Biochemist: The target is a conjugal transfer protein, with this sequence: MNTKIRSRTSFPRVLEENLYQAYQEGKRSVDFLLLFPVSEQERDQIILQVKSYSVVLDAKWRFGTVLFTAYIRH

The starting antibody Fv is: VH: QVQLVQSGAEVKKPGSSVKVSCKASGGGSINFDDSWVRQAPGQGLEWMGGISNISGTTNYAQKFQGRVTITADESTSTAYMELSSLRSEDTAVYYCARSFSPSGSPGPIRIWGQGTMVTVSS VL: DIQMTQSPSTLSASVGDRVTITCRASQSISNWLAWYQQKPGKAPKLLIYKADWLASGVPSRFSGSGSGTEFTLTISSLQPDDFATYYCQQYYTPVWTFGGGTKVEIK

Backbone model:
């Protein structure tokens, strides 16, 4: 189940809102896919940004974008 | 949905103390900080203090330092606020409030309790 | 403690009006500023955080702007549901502070 984040400029807000929604729904994990291109030069910065969230343990750059999983503890 | 349910209304005499409880139903407390906010009749919101559920650290507004104690009991998912040396100007609705902090950075208040009316009168 | 000053304290407006509420901090709070809406007898509700991030479920007619010490909440076209009191709140320092509130009333 992938939550798709379509805008680079709204990306941090959309991430935070979806994390809160997942918590409210009792979900234990959420998979995210960025639906905007992430160049090789941007890769490390974007991965560091998503992994700055303590709930994100795994982030990968694949096919020119980033996908990652957040783990919501209850 | 996660909800905060507070203890019932109280009538107190000046000089006494009040302890208001706030029980979280549904979620755990991880990735949240709890705050207490009061509102006197016809007045604005006033932040009293808060507790981090990760570190247990408390912070109090200067106005309430020395009179307010905020605690939490993880085993019952219940937070408490105790206000001592009550005066008539402490008459207010007291809210517990919960902030979401998934990155460890501060987050805004997302969840509010229903409020507890505390009346202080002779 | 950081002081938060809201203006105006009361605002009369008609449905359809563009409404702007301002909030000033006594020192820089970067963008760590939230806006809440409160109706009589109810707990506040989050509208905006990080100065300009709209919380989910909040109508797009609400927007925020500002950084540092000056912040605004804008309602682009006031609706009947928007008559309420609005509060700003800084969460930059460990001790949080609300503004004094702005009551938006029917003209």
């Amino acid at each position: 189940m992938n939550t798709k984040i379509r805008s680079r400029t709204s990306f941090p807000r959309v991430l935070e809102e979806n994390l809160y929604q997942a918590y409210q729904e009792g979900k234990r994990s959420v998979d995210f896919l960025l639906l905007f291109p992430v160049s090789e030069q941007e890769r490390d910065q974007i991965i560091l940004q998503v992994k700055s969230y303590s709930v994100v343990l795994d982030a990968k750059w694949r096919f020119g974008t980033v996908l990652f999983t957040a783990y919501i503890r209850h | 949905q996660v909800q905060l349910v507070q203890s019932g209304a109280e009538v107190k005499k000046p000089g006494s103390s009040v302890k208001v409880s706030c029980k979280a139903s549904g979620g755990g407390s991880i990735n949240f900080d709890d705050s207490w906010v009061r509102q006197a009749p016809g007045q604005g919101l006033e932040w009293m203090g808060g507790i981090s559920n990760i570190s247990g650290t408390t912070n109090y507004a200067q106005k309430f330092q020395g009179r307010v104690t905020i605690t939490a009991d993880e085993s019952t998912s219940t937070a408490y606020m105790e206000l001592s040396s009550l005066r008539s100007e402490d008459t207010a609705v007291y809210y517990c409030a919960r902030s979401f902090s998934p990155s460890g950075s501060p987050g805004p208040i997302r969840i509010w309790g229903q409020g507890t009316m505390v009346t202080v009168s002779s | 403690d950081i002081q938060m000053t809201q203006s105006p304290s009361t605002l009369s407006a008609s449905v359809g009006d563009r409404v702007t509420i301002t909030c000033r901090a006594s020192q820089s709070i970067s963008n760590w500023l939230a806006w809440y809406q409160q109706k009589p007898g109810k707990a506040p509700k989050l509208l905006i955080y990080k100065a300009d991030w709209l919380a989910s479920g909040v109508p797009s007619r609400f927007s925020g702007s500002g950084s540092g010490t000056e912040f605004t909440l804008t309602i682009s076209s006031l609706q009947p549901d928007d008559f309420a009191t609005y509060y700003c709140q800084q969460y930059y320092t460990p001790v949080w502070t609300f503004g004094g509130g702005t009551k938006v009333e029917i003209k």

Structural biologist: All the structures and binding outcomes here come from computation, and none from measurement.

Biochemist: Numbering sequentially along each chain, with H: for heavy, L: for light and no prefix for the target, what does H:G28A + H:F100K do in the first round?

Structural biologist: It is predicted to diminish binding sharply. In the starting design, the H:G28 backbone hydrogen-bonds to Y23, and H:F100 rests against L19 and Y20. A charged lysine probably suits that hydrophobic patch poorly, but the variant cannot be placed reliably, and either change could be responsible.

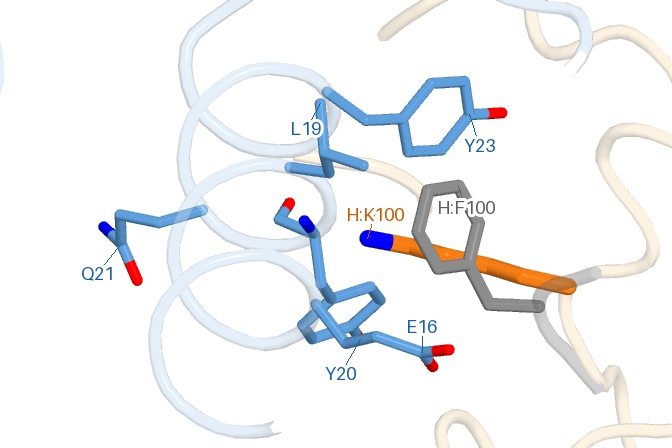
H:F100K is overlaid on the earlier pose near L19, Y20 and Y23, with the old side chain gray, the new one orange and target residues blue. In every panel, a dashed line is a polar contact in that particular model; some don't hold up in repeat predictions, and the text doesn't count them.

Biochemist: What about H:F100P + H:I111T?

Structural biologist: That variant is far less likely to bind, by the model. Both original residues lie against Y20, and H:F100 also meets L19. No dependable pose emerges, but proline and threonine presumably offer too little hydrophobic surface, and proline may also bend the loop.

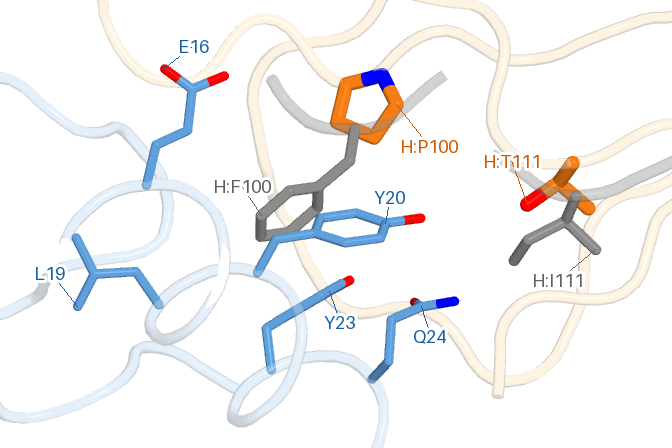
H:F100P + H:I111T appear beside L19, Y20 and Y23.

Biochemist: And H:R110K + L:S56P?

Structural biologist: Predicted binding is much weaker. H:R110 forms a salt bridge with E17 and leans on Y20, while L:S56 hydrogen-bonds to E17 through backbone and side chain. Lysine keeps the charge without arginine's flat guanidinium group, and proline has neither a backbone NH nor a hydroxyl. Either could loosen the hold on E17, though the new arrangement is uncertain.

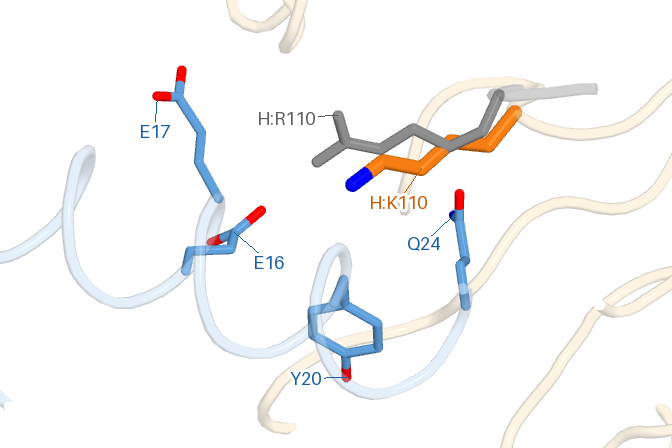
H:R110K is shown with E16, E17 and Y20.

Biochemist: How does H:F32I + H:R110G fare?

Structural biologist: It is predicted to bind far more weakly. The changes remove the ring that meets Y23 and the charge that pairs with E17. With no trustworthy structure for the pair, I cannot apportion the loss.

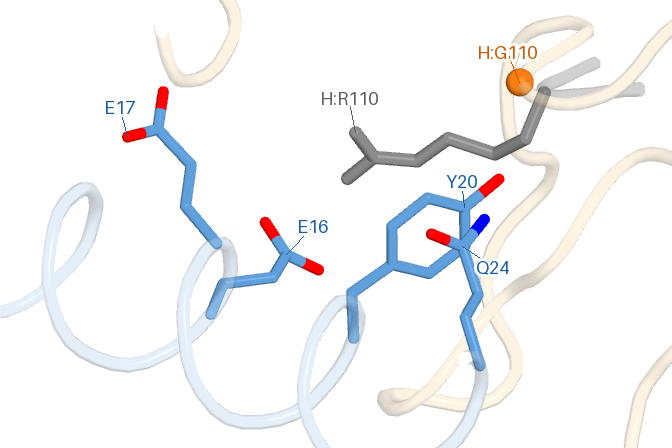
H:R110G is drawn near E16, E17 and Y20.

Biochemist: Round five is H:F100M + H:R110T.

Structural biologist: The model makes binding much less likely. Methionine is hydrophobic but lacks the ring that sits on L19 and Y20, and threonine cannot form the E17 salt bridge. That is chemical inference, since the variant's contacts are unresolved.

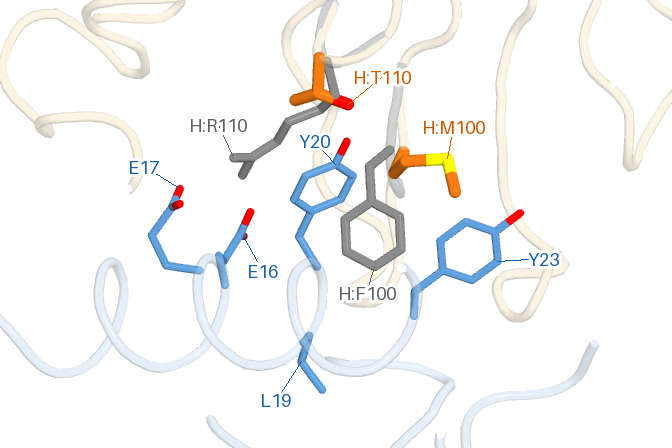
H:F100M + H:R110T are laid onto the earlier pose beside E17, L19 and Y20.

Biochemist: What happens with H:R110Y alone?

Structural biologist: It is predicted to diminish binding greatly, so the starting design remains the incumbent. Tyrosine might stack against Y20, but it offers E17 no positive charge. Although the pose is unreliable, this single change shows that the prediction depends on the residue here.

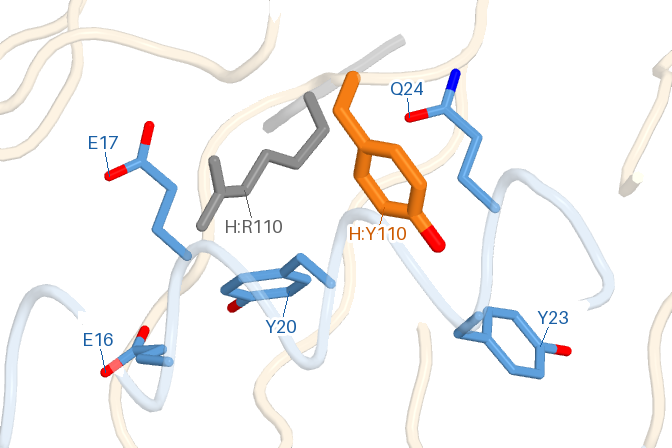
H:R110Y appears with E17, Y20 and Y23.

Biochemist: Next is H:S101G, in CDR-H3.

Structural biologist: This is predicted to boost binding, and it becomes the incumbent. The serine has no persistent target contact, and glycine only grazes Y53. Elsewhere, new backbone-to-backbone hydrogen bonds join H:V2 to Q24 and H:S29 to R73. H:I30 moves from R73 to Y23, while H:G28 and H:F32 lose their Y23 contacts. Glycine's small size or flexibility may let the neighboring loops settle differently.

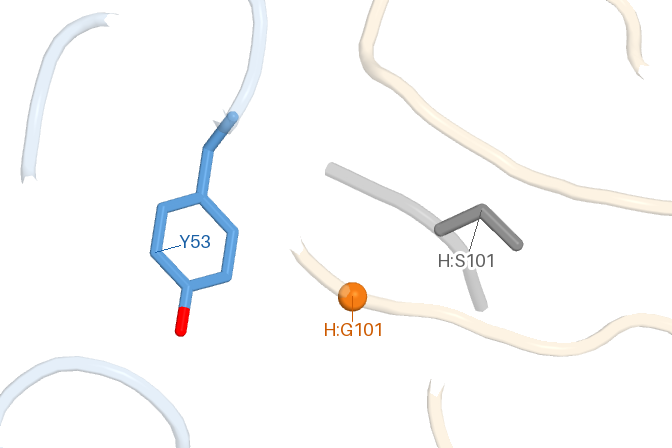
H:S101G is shown next to Y53.

Biochemist: On that background, what does H:S99T + H:S103T do?

Structural biologist: Predicted binding is about the same, so neither is kept. Position H:99 still has no lasting contact, and H:T103 preserves serine's hydrogen bonds to the S52 backbone. H:F100 gains packing against Y23 and V55, perhaps offset by hydrogen bonds lost at Q24 and R73.

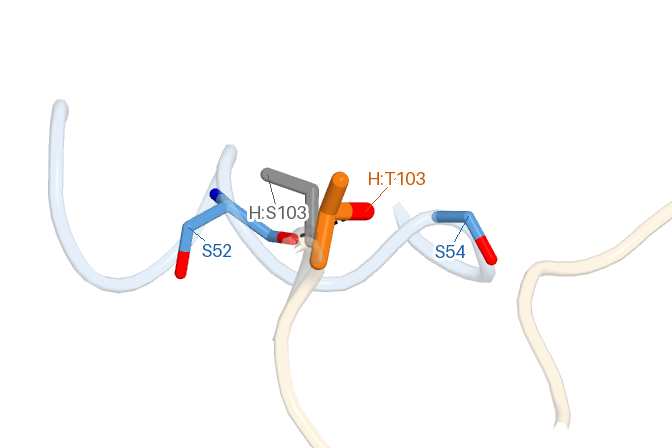
H:S103T is drawn with S52 and S54.

Biochemist: And L:S56Y, in CDR-L2?

Structural biologist: The variant is predicted to bind more weakly and is set aside. Tyrosine keeps the backbone hydrogen bond to E17 but trades serine's side-chain bond for packing against Q21. The L:L54 backbone also lets go of R13. These contacts alone do not establish the cause.

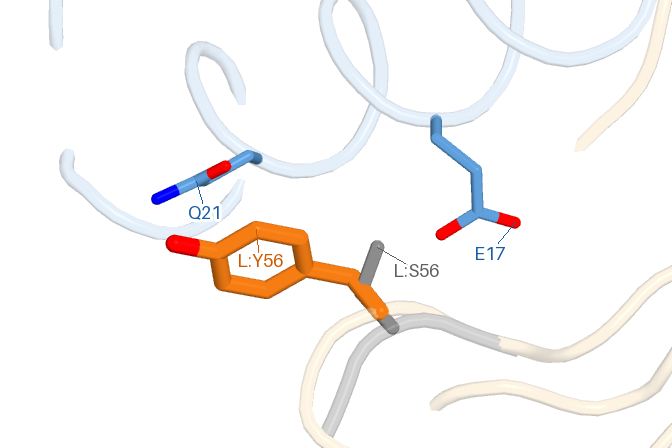
L:S56Y appears beside E17 and Q21.

Biochemist: Round ten brings H:S29Q + L:A55P.

Structural biologist: This design is more likely to bind, by the model, and both changes enter the incumbent. H:Q29 retains the backbone bond to R73 and adds packing against it. L:P55, like the alanine, only brushes E17, though it might stiffen its loop. Either change could supply the gain. The bond from L:L54 to R13 disappears here too, so losing it need not be decisive.

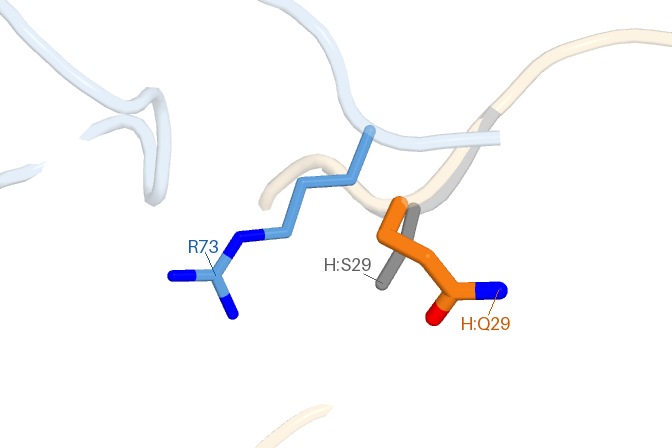
H:S29Q is shown with R73.

Biochemist: What does H:S103K do?

Structural biologist: It leaves predicted binding essentially unchanged, and the incumbent stands. Lysine loses the hydroxyl's hydrogen bond to S52 but keeps the backbone pairing, which suggests the hydroxyl is dispensable.

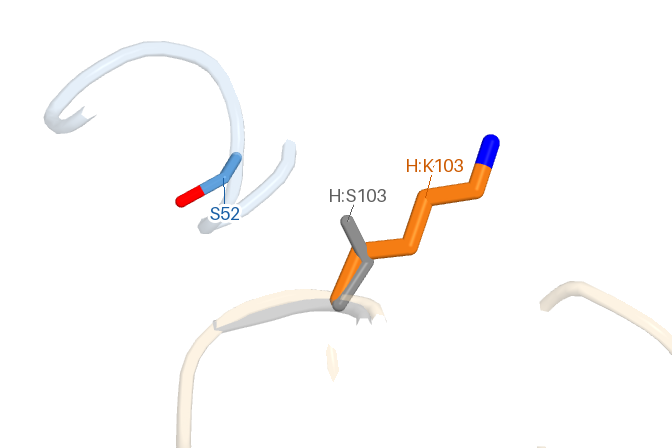
H:S103K is drawn beside S52.

Biochemist: How about H:Q29S + H:G101T?

Structural biologist: Together they are predicted to diminish binding severely. H:S29 merely skims I72 and R73, without glutamine's backbone bond and packing, and H:T101 loses glycine's light contact with E16 and Y53. The backbone pairing of H:V2 with Q24 goes, as do the backbone bond and packing that the incumbent's H:N31 makes with Y53. New contacts from H:F100 and H:P102 evidently do not compensate. Serine at H:29 bonds to R73 in round seven, so I suspect the threonine.

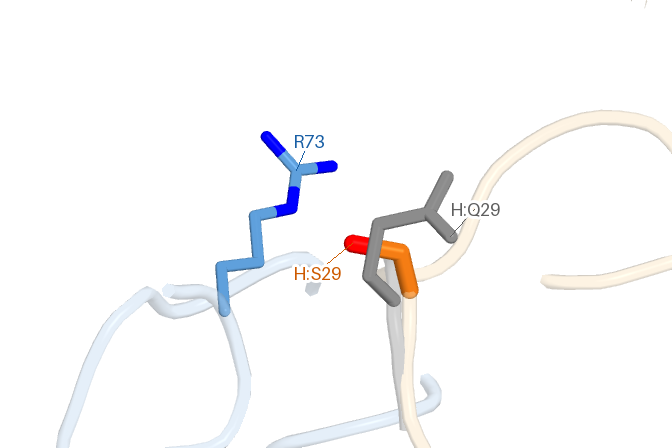
H:Q29S appears near R73, with the old binder laid onto the new pose.

Biochemist: And H:S103K + L:W96T?

Structural biologist: The model finds binding about as likely as before, and neither is carried forward. H:K103 again keeps the backbone bond to S52, this time also lying against S52 and S54. In CDR-L3, neither tryptophan nor threonine at L:96 consistently reaches the target.

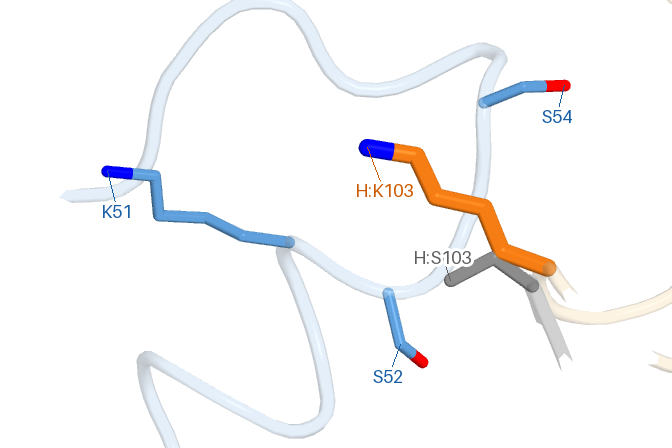
H:S103K is shown among K51, S52 and S54.

Biochemist: Round fourteen is L:W32N + L:S56Y.

Structural biologist: The pair is predicted to bind more tightly and becomes the incumbent. L:Y56 keeps the backbone bond to E17, and in place of serine's side-chain bond it packs against E17 and hydrogen-bonds to N18. L:L54 regains R13. Position L:32 makes no stable contact before or after. The contrast with round nine could reflect L:W32N or the changed background, which now includes the adjacent L:P55, so tyrosine cannot take sole credit.

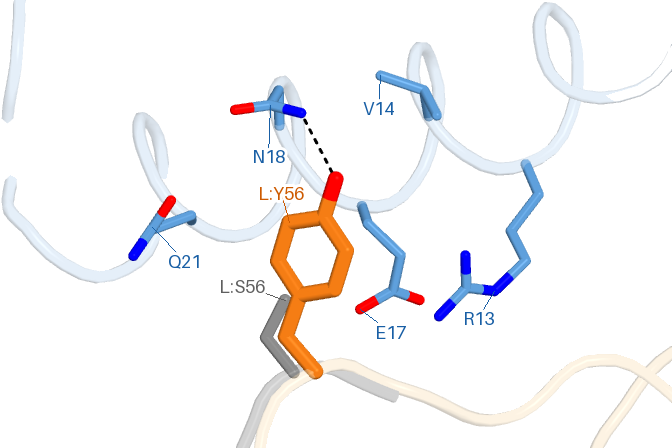
L:S56Y is drawn with R13, E17, N18 and Q21.

Biochemist: What follows from H:G101N + L:L54I?

Structural biologist: Binding becomes far less likely in the model. L:I54 preserves leucine's backbone bond to R13, while H:N101 loses glycine's faint contacts. H:P102 gains contacts with L19 and S54, but H:V2 loses its backbone pairing with Q24, and H:N31 its hold on Y53. The resemblance to round twelve points toward H:101.

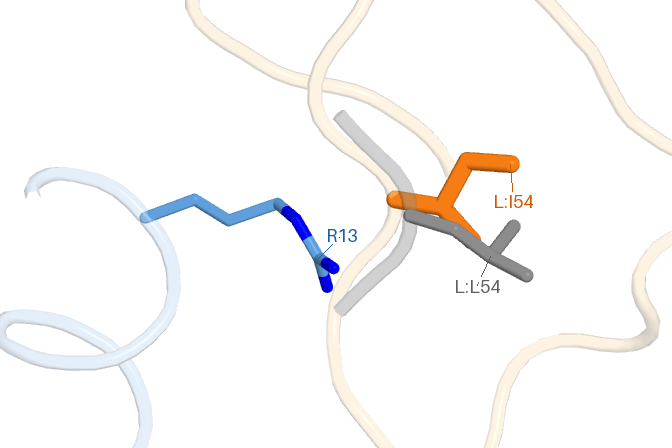
L:L54I appears next to R13.

Biochemist: And H:G101R by itself?

Structural biologist: It is predicted to bind much more weakly. Arginine just grazes S54, where glycine grazes E16 and Y53, and the same H:V2 and H:N31 contacts vanish. Here the loss belongs to a single change. I infer that a side chain at H:101 disturbs how the heavy chain seats on the target.

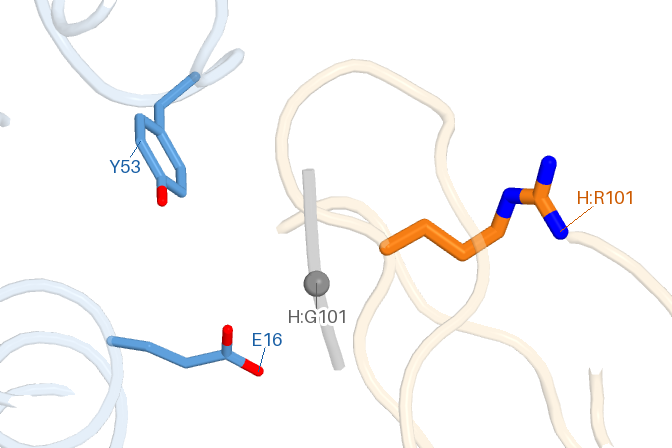
H:G101R is shown with E16 and Y53.

Biochemist: What about H:I30W + H:G101E?

Structural biologist: These changes are predicted to diminish binding, so the incumbent holds. H:I30 nestles against Y23, V55 and I72, whereas tryptophan lies against S54, V55 and R73, with a backbone bond to Y23. H:E101 only brushes Y53 and S54. H:G28 and H:F32 pick up contacts, but H:V2, H:Q29 and H:N31 lose their backbone pairings, which may outweigh those gains.

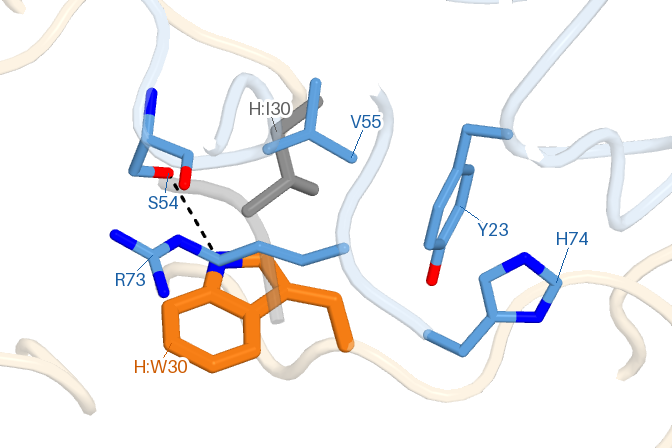
H:I30W is drawn near Y23, S54, V55 and R73, with the old binder overlaid on the new pose.

Biochemist: And H:I30W + H:P102W?

Structural biologist: This variant is much less likely to bind, by the model. H:W30 makes the same contacts as in the previous round. Where H:P102 rests on S52 and Y53, tryptophan spreads across L19, Y20, Y23, Y53 and V55 and pairs with the S54 backbone. Despite further gains elsewhere, H:V2, H:Q29 and H:N31 again lose their backbone pairings. The extra bulk seems to buy surface contact at the expense of backbone alignment.

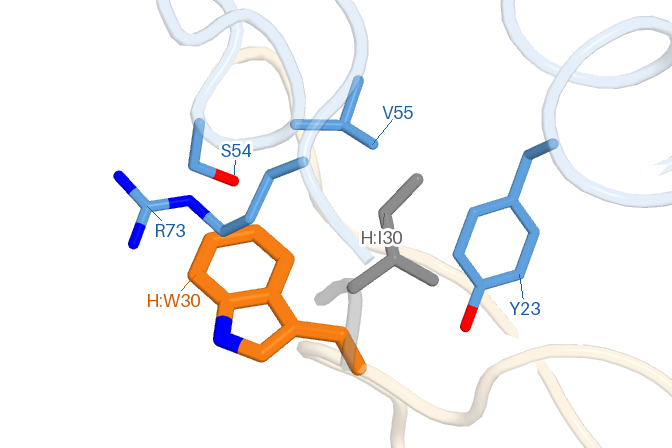
H:I30W appears with Y23, S54, V55 and R73, the old binder superimposed on the new pose.

Biochemist: Which design is best overall?

Structural biologist: The incumbent from round fourteen, carrying H:S29Q + H:S101G + L:W32N + L:A55P + L:S56Y. It is predicted to bind far more tightly than the starting design, and its interface is modelled with confidence.

Its sequence is: VH: QVQLVQSGAEVKKPGSSVKVSCKASGGGQINFDDSWVRQAPGQGLEWMGGISNISGTTNYAQKFQGRVTITADESTSTAYMELSSLRSEDTAVYYCARSFGPSGSPGPIRIWGQGTMVTVSS VL: DIQMTQSPSTLSASVGDRVTITCRASQSISNNLAWYQQKPGKAPKLLIYKADWLPYGVPSRFSGSGSGTEFTLTISSLQPDDFATYYCQQYYTPVWTFGGGTKVEIK

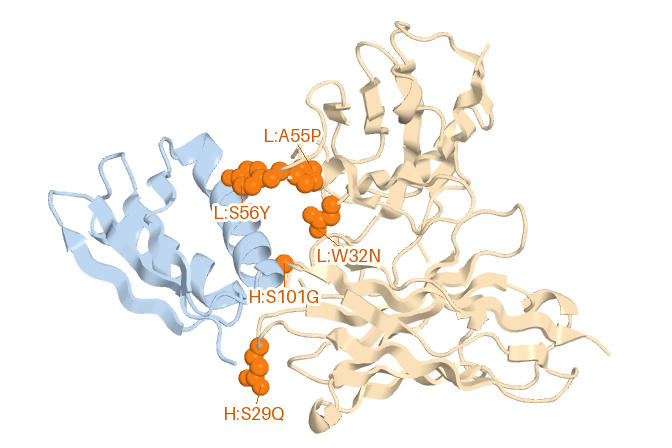
The whole final complex has the target in pale blue and the binder in pale orange, with side chains that differ from the start as orange spheres.

Biochemist: So what does this target want from a binder?

Structural biologist: The predictions favor matching both the acidic and the hydrophobic parts of its helical surface. Arginine at H:110 forms salt bridges with E16 and E17, phenylalanine at H:100 covers E16, L19, Y20 and Y53, and isoleucines at H:111 and H:30 meet Y20 and the patch around Y23, respectively. Of these, only the arginine is tested by a single change.

On the light chain, the favored design sets aromatic residues along that helix: L:Y49 at E16 and E17, L:W53 at P12 and R13, and L:Y56 at E17 and N18. That last tyrosine is favored only in the company of the other retained changes.

The predictions also favor glycine at H:101 and backbone pairing from H:V2 to Q24, H:Q29 to R73 and H:N31 to Y53. Position H:103 pairs with the S52 backbone and tolerates serine, threonine or lysine. They argue against replacing H:R110, adding a side chain at H:101, and combinations that remove the H:F100 ring or put tryptophan at H:30 and H:102, even when the larger residues touch more of the target.